Tuning an antibody Fv against the small subunit of nitrite reductase

The target is the small subunit of a bacterial NADH-dependent nitrite reductase. The site is a mostly loop-built surface that mixes prolines and other hydrophobic residues with polar and acidic ones. All structures here are computer models, and the binding outcomes are predicted from them, not measured.

Target sequence: MTQALKTRENTDIQQWMTVCTVTDIFPNTGVCALVEGQQVAIFRVQTNGEDKVFALSNYDPFSKANVLSRGILGDRQGVIKVASPIYKQNFNLATGECLDDESVSVPSYPVQIVDGNVQIGV

Starting Fv: VH: QVQLVQSGAEVKKPGASVKVSCKASGYNFTNSLIHWVRQAPGQRPEWMGWIWVVLGMTKYSQKFQDRVNLTRDTSASTVFMELINLRFEDTAIYYCIRQGKEMPWGQGTLVTVSS VL: EIVLTQSPLSLPVTLGQPASISCRSSQDRLFENPPYFLNWFQQRPGQSPRRLIYKASSRASGVPDRFSGSGSGTDFTLRISRVEAEDIGVYYCMQDNPISPTFGQGTRLEIK

Predicted complex (target, then binder):
């Protein structure tokens, strides 16, 4: 029996954590997962039959509540975004930057789909 | 107008620590995400980590994670970058940067490590 | 890690002539959709960097139209149609990865 040798790479992603399957998320909605003690909002955006996933902190700094996964997905001039369900501020799904106050951001997370599994980079 | 004002230049010996401050004004400091980047002489800027001010949540570059600590004092609208066990190659200008479309930078803090 | 490689590293130009700076990315999927991951910054002598171009080709507010960005896949270009004296400085490409932004080596623009 051979254990896989862990290679040390100069990367800022130490591991990929599987959190769900892509089909666990309804198209054009979000879910929340707990990743290393942090609530992460994970969004499935389906365009032209293709799935893309995005991951942001679930904490909305305007409402001070973990609610972003419950937000409404949309598009503003080509920017895919989520509107918080509380005060309706919009966050860029790729970057976490607030579209309504350029000084405000939430953390974004690397995310990918591998063999139907949604994985968060930590 | 947005301003990020950093503490002054420092000279340190190898093995010492440095703590650089970055004071923010003119924007929503509490809800911002602040990056720290350094630029050694003649080198590309190099990302060290970020801090999300509202929760104090941090992420560090793998290169620096064992030596860098980012903190904040929300009552003073200030973030801090501490780098320990300084080496000669840590000589650089250190910058704080607010994430966002304008992406303003602080003026930079020169840290010189010499014996 | 995404590595951005700039060329040339030093670019002497004559005032009024065009200049062109290349940036090549080690990965192409971050720049396909959306292209807003690639930025260009200008650092004038003694100043902090300022953003010139975002999303590969969009000019930031207040940036003269002699600056333009182009490119796709892994290859991107910053062009200055007519170099002016105020354009002296170092130019960086940068990608704003969700975890960690990374920068090119910089291109020093100088007047010959």
């Amino acid at each position: 029996m051979t254990q896989a040798l862990k290679t040390r790479e100069n990367t800022d992603i130490q591991q990929w954590m599987t959190v769900c399957t892509v089909t666990d998320i309804f198209p054009n909605t979000g879910v929340c997962a707990l990743v290393e003690g942090q609530q992460v909002a994970i969004f499935r955006v389906q365009t032209n039959g293709e799935d893309k996933v995005f991951a942001l902190s679930n904490y909305d700094p305007f409402s001070k509540a973990n609610v972003l996964s419950r937000g409404i997905l949309g598009d503003r001039q080509g920017v895919i975004k989520v509107a918080s369900p509380i005060y309706k501020q919009n966050f860029n799904l790729a970057t976490g930057e607030c579209l309504d106050d350029e000084s405000v951001s939430v953390p974004s997370y690397p995310v990918q789909i591998v063999d139907g599994n949604v994985q968060i980079g930590v | 107008q947005v301003q990020l004002v950093q503490s002054g230049a420092e000279v340190k010996k190898p093995g010492a620590s440095v703590k650089v401050s970055c004071k923010a004004s003119g924007y929503n400091f509490t809800n911002s995400l602040i990056h720290w980047v350094r630029q050694a002489p003649g080198q590309r800027p190099e990302w060290m980590g970020w801090i999300w001010v509202v929760l104090g949540m941090t992420k560090y570059s793998q290169k620096f994670q064992d030596r860098v600590n980012l903190t904040r004092d929300t009552s003073a609208s200030t973030v801090f970058m501490e780098l320990i066990n300084l080496r000669f190659e840590d000589t650089a200008i250190y910058y704080c940067i607010r994430q966002g479309k304008e992406m303003p930078w602080g003026q930079g803090t020169l840290v010189t490590v010499s014996s | 890690e995404i590595v951005l490689t700039q060329s040339p590293l030093s670019l002497p130009v004559t005032l009024g002539q065009p200049a062109s700076i290349s940036c090549r990315s080690s990965q192409d999927r971050l720049f396909e959709n959306p292209p807003y991951f690639l930025n260009w910054f200008q650092q004038r002598p003694g100043q902090s960097p300022r953003r010139l171009i975002y999303k590969a080709s969009s000019r930031a507010s207040g940036v003269p139209d002699r600056f333009s960005g182009s490119g796709s896949g892994t290859d991107f270009t910053l062009r200055i149609s007519r170099v002016e004296a105020e354009d002296i400085g170092v130019y960086y490409c940068m990608q704003d990865n969700p975890i960690s932004p990374t920068f090119g080596q910089g291109t020093r623009l100088e007047i010959k």

H: and L: mark the binder's heavy and light chains, and unprefixed residues belong to the target. Numbering runs sequentially along each chain, not by an antibody scheme. At the outset, CDR-H2 makes most of the contacts, with H:W52 lying against S57, Y59, P61, V106 and P107. Each round mutates the working design, the best so far, and is compared with it.

Round 1 is L:I99Q in CDR-L3, where the isoleucine rests on P110. The mutation is predicted to boost binding and enters the working design. Glutamine keeps the P110 contact, while the pose shifts and adds hydrogen bonds from H:Q99 to S105 and from L:N33 to the V111 backbone. The benefit may come from this reseating more than from the local contact.

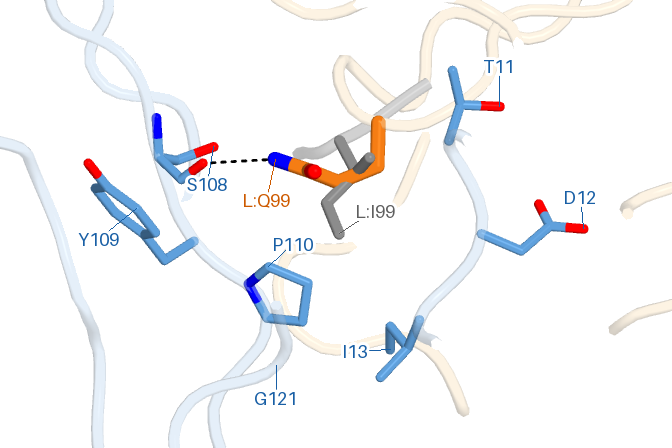
L:I99Q near S108, Y109 and P110, with the old side chain gray, the new one orange and target residues blue. Here and below, any dashes link polar atoms that lie close in one sampled model; the description keeps to bonds found in a majority of the models.

Round 2 tries H:V54Q + L:Q99E, replacing a CDR-H2 valine that sits on Y59 and the glutamine on P110. The variant is expected to be a much weaker binder. It has no reliable pose, so contacts cannot explain why. Losing a hydrophobic partner for Y59 and adding charge beside P110 are both plausible costs.

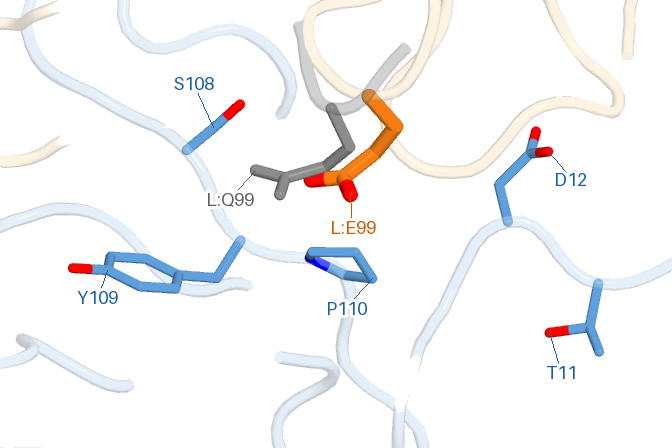
L:Q99E with T11, D12 and P110.

Round 3 is H:K59Y + H:K101Y. The first lysine has no stable target contact, while the second, in CDR-H3, lies against E102 and shares a backbone hydrogen bond with it. This pair is predicted to bind more weakly. H:Y59 only grazes V122, and H:Y101 touches E102 without the hydrogen bond. Removing positive charge beside a glutamate may hurt, though the shifted pose also loses the bonds from H:N28 to D101 and S103.

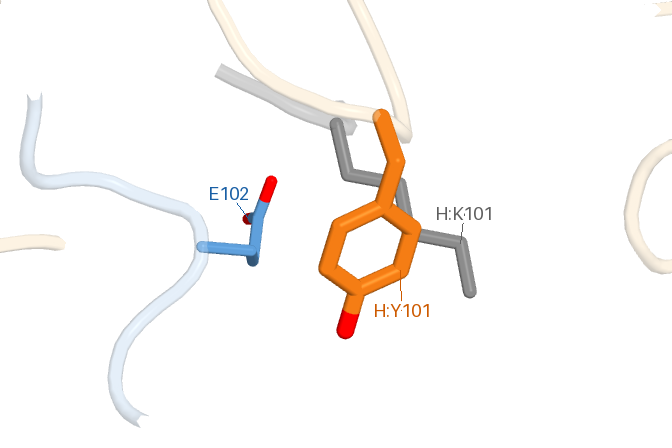
H:K101Y beside E102.

Round 4, H:R98S + H:K101N, changes the CDR-H3 arginine that leans on S103 and the same lysine at E102. The result is a far poorer predicted binder. H:N101 hydrogen-bonds to E102, but H:S98 loses touch with the target, and the salt bridge from L:K55 to E97 disappears as the pose moves. A neutral hydrogen bond probably cannot make up for two positive charges lost near an acidic loop.

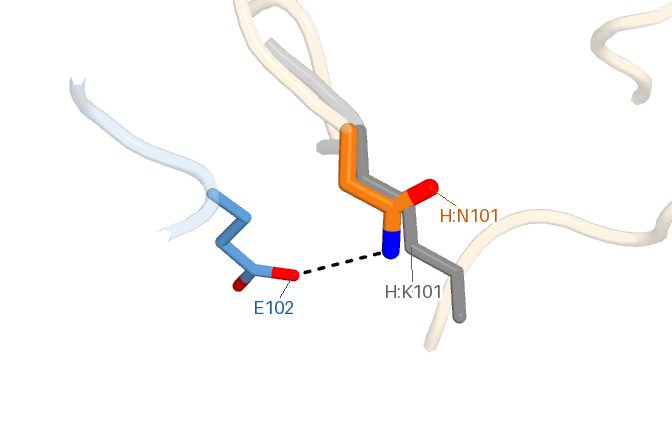
H:K101N beside E102.

Round 5 combines H:M57L + L:E32V + L:Q99I. The methionine contacts P107 and Y109, the CDR-L1 glutamate has no steady partner, and the glutamine sits on P110. Together they are predicted to diminish binding sharply. H:L57 moves to Q38, L:V32 brushes V111, and L:I99 only skims P107 and S108. Undoing round 1 likely contributes, and the S105 hydrogen bond gained there is gone.

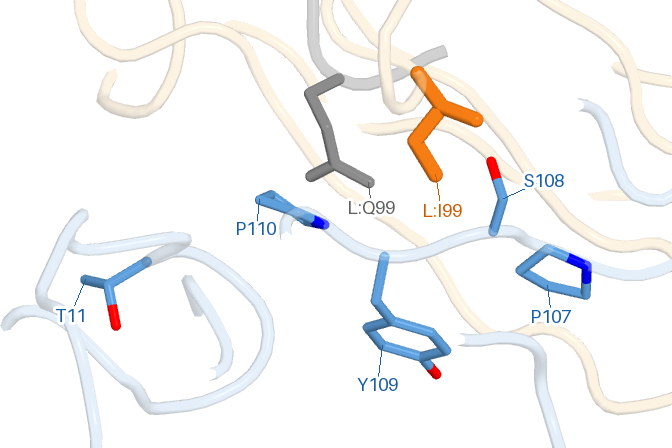
L:Q99I near P107, S108 and P110.

Round 6 makes the single CDR-H1 mutation H:N31V, at an asparagine nestled against P61 and V104. It is expected to be a weaker binder. Valine keeps both contacts, but the pose shifts, H:N28 loses its bonds to D101 and S103, and H:K101 no longer lies against E102. Even with hydrophobic neighbors, a branched side chain may seat this loop less well.

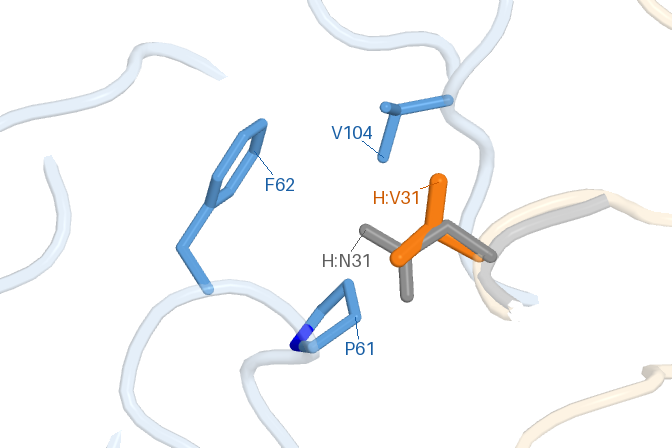
H:N31V with P61, F62 and V104.

Round 7 is H:Y27P + L:N33Y + L:P34I. The CDR-H1 tyrosine grazes S103, while in CDR-L1 the asparagine bonds to the backbones of V53 and V111 and the proline rests on A94. The variant is predicted to bind far more weakly. H:P27 still grazes S103, L:Y33 lies on Q112 without the old hydrogen bonds, and L:I34 finds no partner. Adding one proline and removing another may reshape both loops.

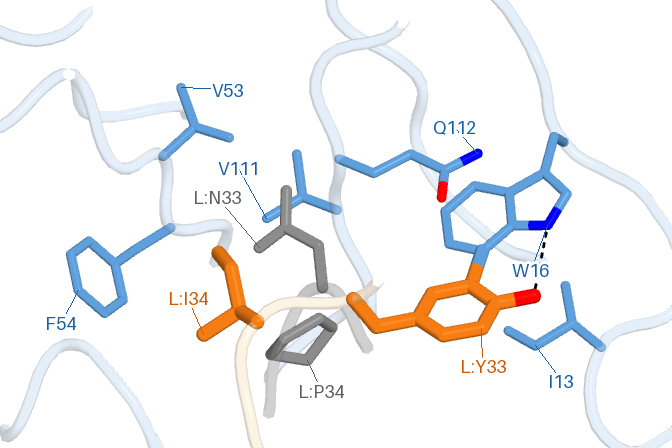
L:N33Y + L:P34I near V53, V111 and Q112, with the old binder overlaid on the new pose.

Round 8 tests H:Y27F + H:G100V, at residues that lightly touch S103 and E102, respectively. This is a much poorer predicted binder. H:F27 has no stable contact, and H:V100 presses on S103, while its neighbors H:Q99 and H:K101 lose their hold on S105 and E102. CDR-H3 may need glycine's small size or flexibility, although the lost tyrosine hydroxyl could also matter.

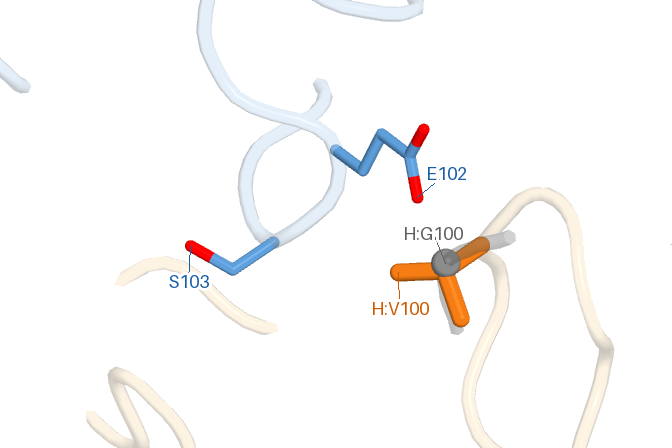
H:G100V with E102 and S103.

Round 9 is H:E102T, at a CDR-H3 glutamate with no consistent target contact. Predicted binding is essentially unchanged, and the working design stays. Threonine touches and hydrogen-bonds to the target's E102, but the pose shifts and H:N28 and H:Q99 lose their hydrogen bonds. Gains and losses seem to cancel.

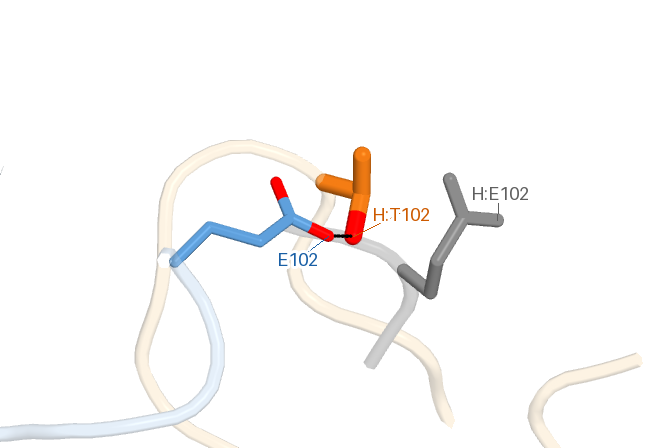
H:E102T beside the target's E102.

Round 10 pairs H:Q99K + L:E32Q. The CDR-H3 glutamine hydrogen-bonds to S105, and the CDR-L1 glutamate has no steady partner. The pair is predicted to bind more tightly, and both mutations are carried forward. H:K99 bonds to the T95 backbone and lies against E97 and S105, while L:Q32 brushes V53. In the new pose, H:N31 forms a backbone bond with S105. Both mutations make the binder more positive, which plausibly suits this acidic surface, but neither is tested alone.

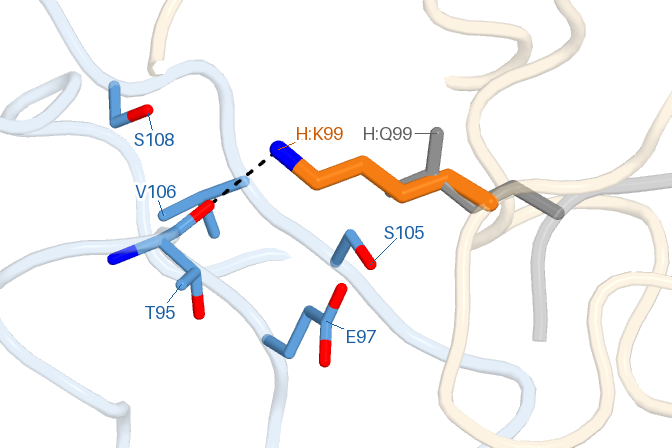
H:Q99K with T95, E97 and S105.

Round 11 is H:R98M + H:K101M. The arginine now forms a salt bridge with E102 and touches S103, and the lysine's backbone bonds to E102. The change is predicted to diminish binding. The methionines still reach S103 and E102, respectively, but those polar links vanish, leaving H:E102 close to the like-charged target E102. Since methionine preserves much of the length, the missing charge is the likely problem.

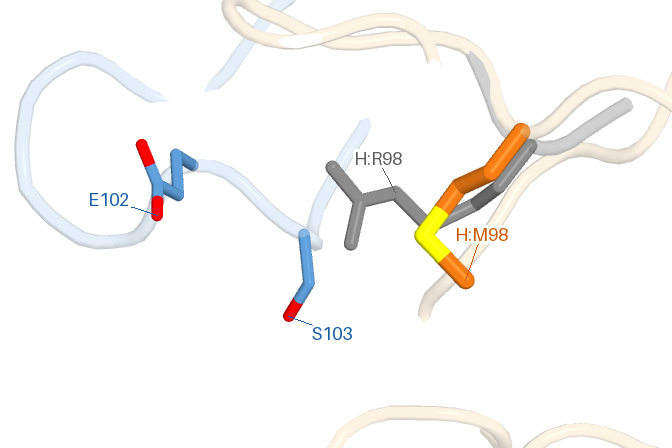
H:R98M with E102 and S103.

Round 12 tries H:R98Y + L:N33M + L:P35F. It replaces that salt-bridging arginine, an asparagine now just brushing V53 and F54, and a CDR-L1 proline with no lasting contact. The variant is expected to be a far weaker binder. H:Y98 bonds to the S103 backbone, L:M33 settles on F54 and A94, and L:F35 finds nothing. These gains apparently fail to offset the loss of the links that H:R98, H:K101 and H:E102 made with the target's E102.

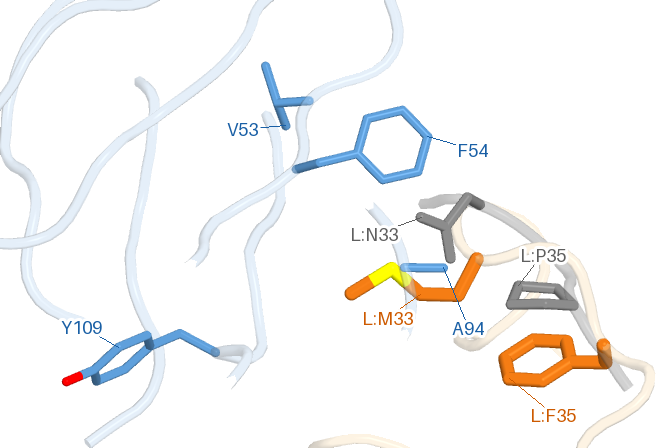
L:N33M + L:P35F near V53, F54 and A94.

Round 13 takes H:M57L alone, with the methionine now touching Q38 and P107. It is predicted to bind about as well as the working design and is not kept. Leucine retains only Q38, so this position's P107 contact looks dispensable. That suggests the other mutations drove the drop in round 5, although the background differs.

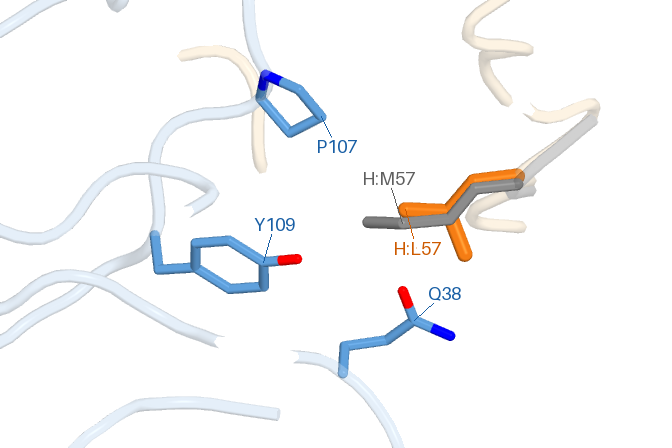
H:M57L with Q38, P107 and Y109.

Round 14 is L:N33D + L:D96E + L:N97G. L:N33 brushes V53 and F54, and in CDR-L3, L:D96 sits near the like-charged E97 while L:N97 has no stable contact. The trio is a better predicted binder and joins the working design. L:D33 only grazes K52, L:E96 remains near E97, and L:G97 has no partner, so local contacts explain little. The gain may be indirect, since H:K99 now forms a salt bridge with E97 and L:Y36 meets N92.

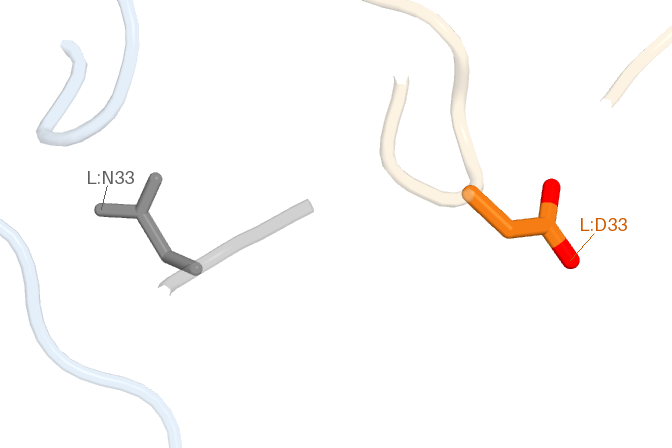
L:N33D, with the old binder overlaid on the new pose and no target residue near enough to draw.

Round 15 combines H:R98Y + H:K101N + L:E96N, changing the two basic residues that hold E102 and the glutamate near E97. It is predicted to bind much more weakly. H:Y98 bonds to the S103 backbone, H:N101 keeps a backbone bond with E102, and L:N96 has no steady contact. The salt bridges to E102 and E97 are both lost, which probably outweighs any relief of repulsion.

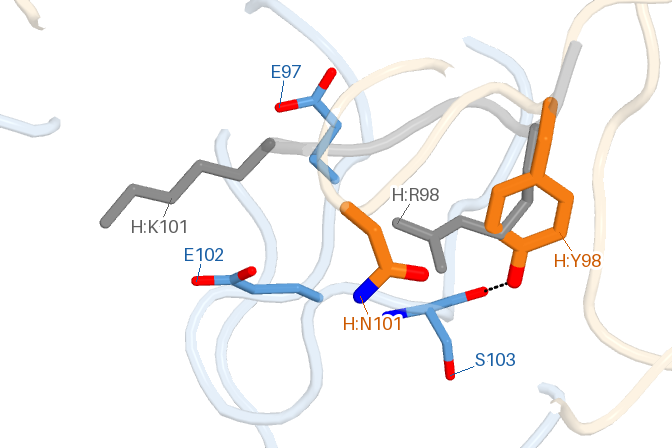
H:R98Y + H:K101N with E97, E102 and S103.

Round 16 is H:L55P + H:G100A + H:K101F. The CDR-H2 leucine rests on Y59, the glycine skims E97 and E102, and the lysine's backbone bonds to E102. The set is predicted to diminish binding severely. No trustworthy pose emerges, so any explanation is tentative: proline could distort CDR-H2, while CDR-H3 loses both flexibility and charge.

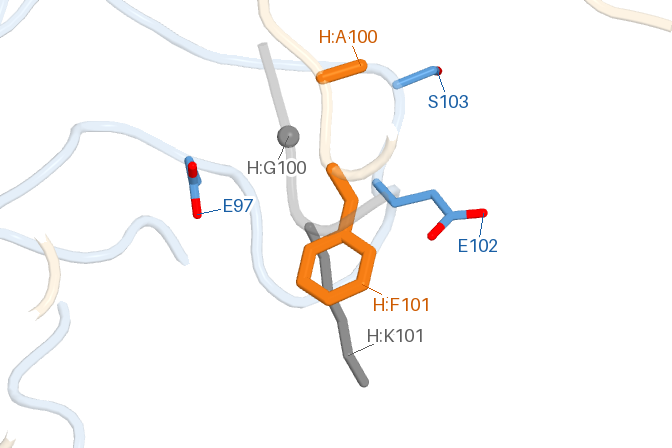
H:G100A + H:K101F near E97, E102 and S103.

The best design overall comes from round 14 and carries H:Q99K + L:E32Q + L:N33D + L:D96E + L:N97G + L:I99Q. It has a confidently modeled interface and is predicted to bind far more tightly than the start.

Final Fv: VH: QVQLVQSGAEVKKPGASVKVSCKASGYNFTNSLIHWVRQAPGQRPEWMGWIWVVLGMTKYSQKFQDRVNLTRDTSASTVFMELINLRFEDTAIYYCIRKGKEMPWGQGTLVTVSS VL: EIVLTQSPLSLPVTLGQPASISCRSSQDRLFQDPPYFLNWFQQRPGQSPRRLIYKASSRASGVPDRFSGSGSGTDFTLRISRVEAEDIGVYYCMQEGPQSPTFGQGTRLEIK

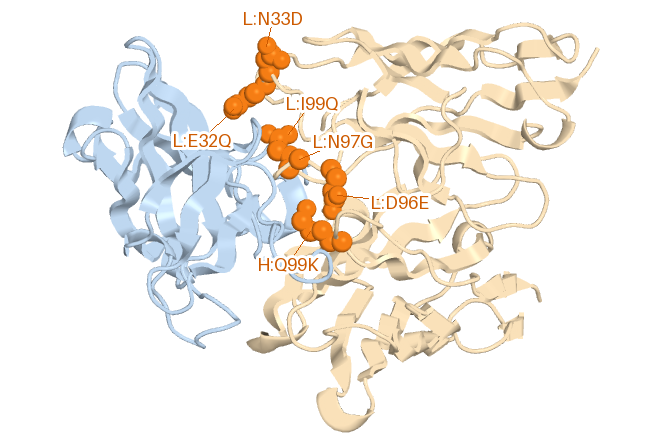
The final complex, with the target pale blue, the binder pale orange and side chains that differ from the start as orange spheres.

For this target, the predictions favor aromatic and aliphatic side chains over the patch formed by Y59, P61, V106 and P107. H:W52 is central there, with H:W50 and H:L33 on P107 and H:V54 and H:L55 on Y59, though none of these is tested alone. H:57 accepts methionine or leucine, while H:31 prefers asparagine to valine. On the light chain, L:Y36 and L:F37 cover A94 and T95, L:P98 lies along S108 to P110, and L:99 does best with glutamine, which reaches P110 and Q14.

At the acidic loop, the predictions favor a basic CDR-H3, with H:R98 and H:K101 at E102, H:K99 at E97, and glycine at H:100. Every variant that removes H:R98 or H:K101 is a poorer predicted binder, although each carries more than one mutation. Charge seems to matter by location, since added acidity at L:33 is tolerated. The models argue against neutralizing those CDR-H3 charges and, less certainly, against adding or removing loop prolines or putting bulky hydrophobic residues into CDR-L1.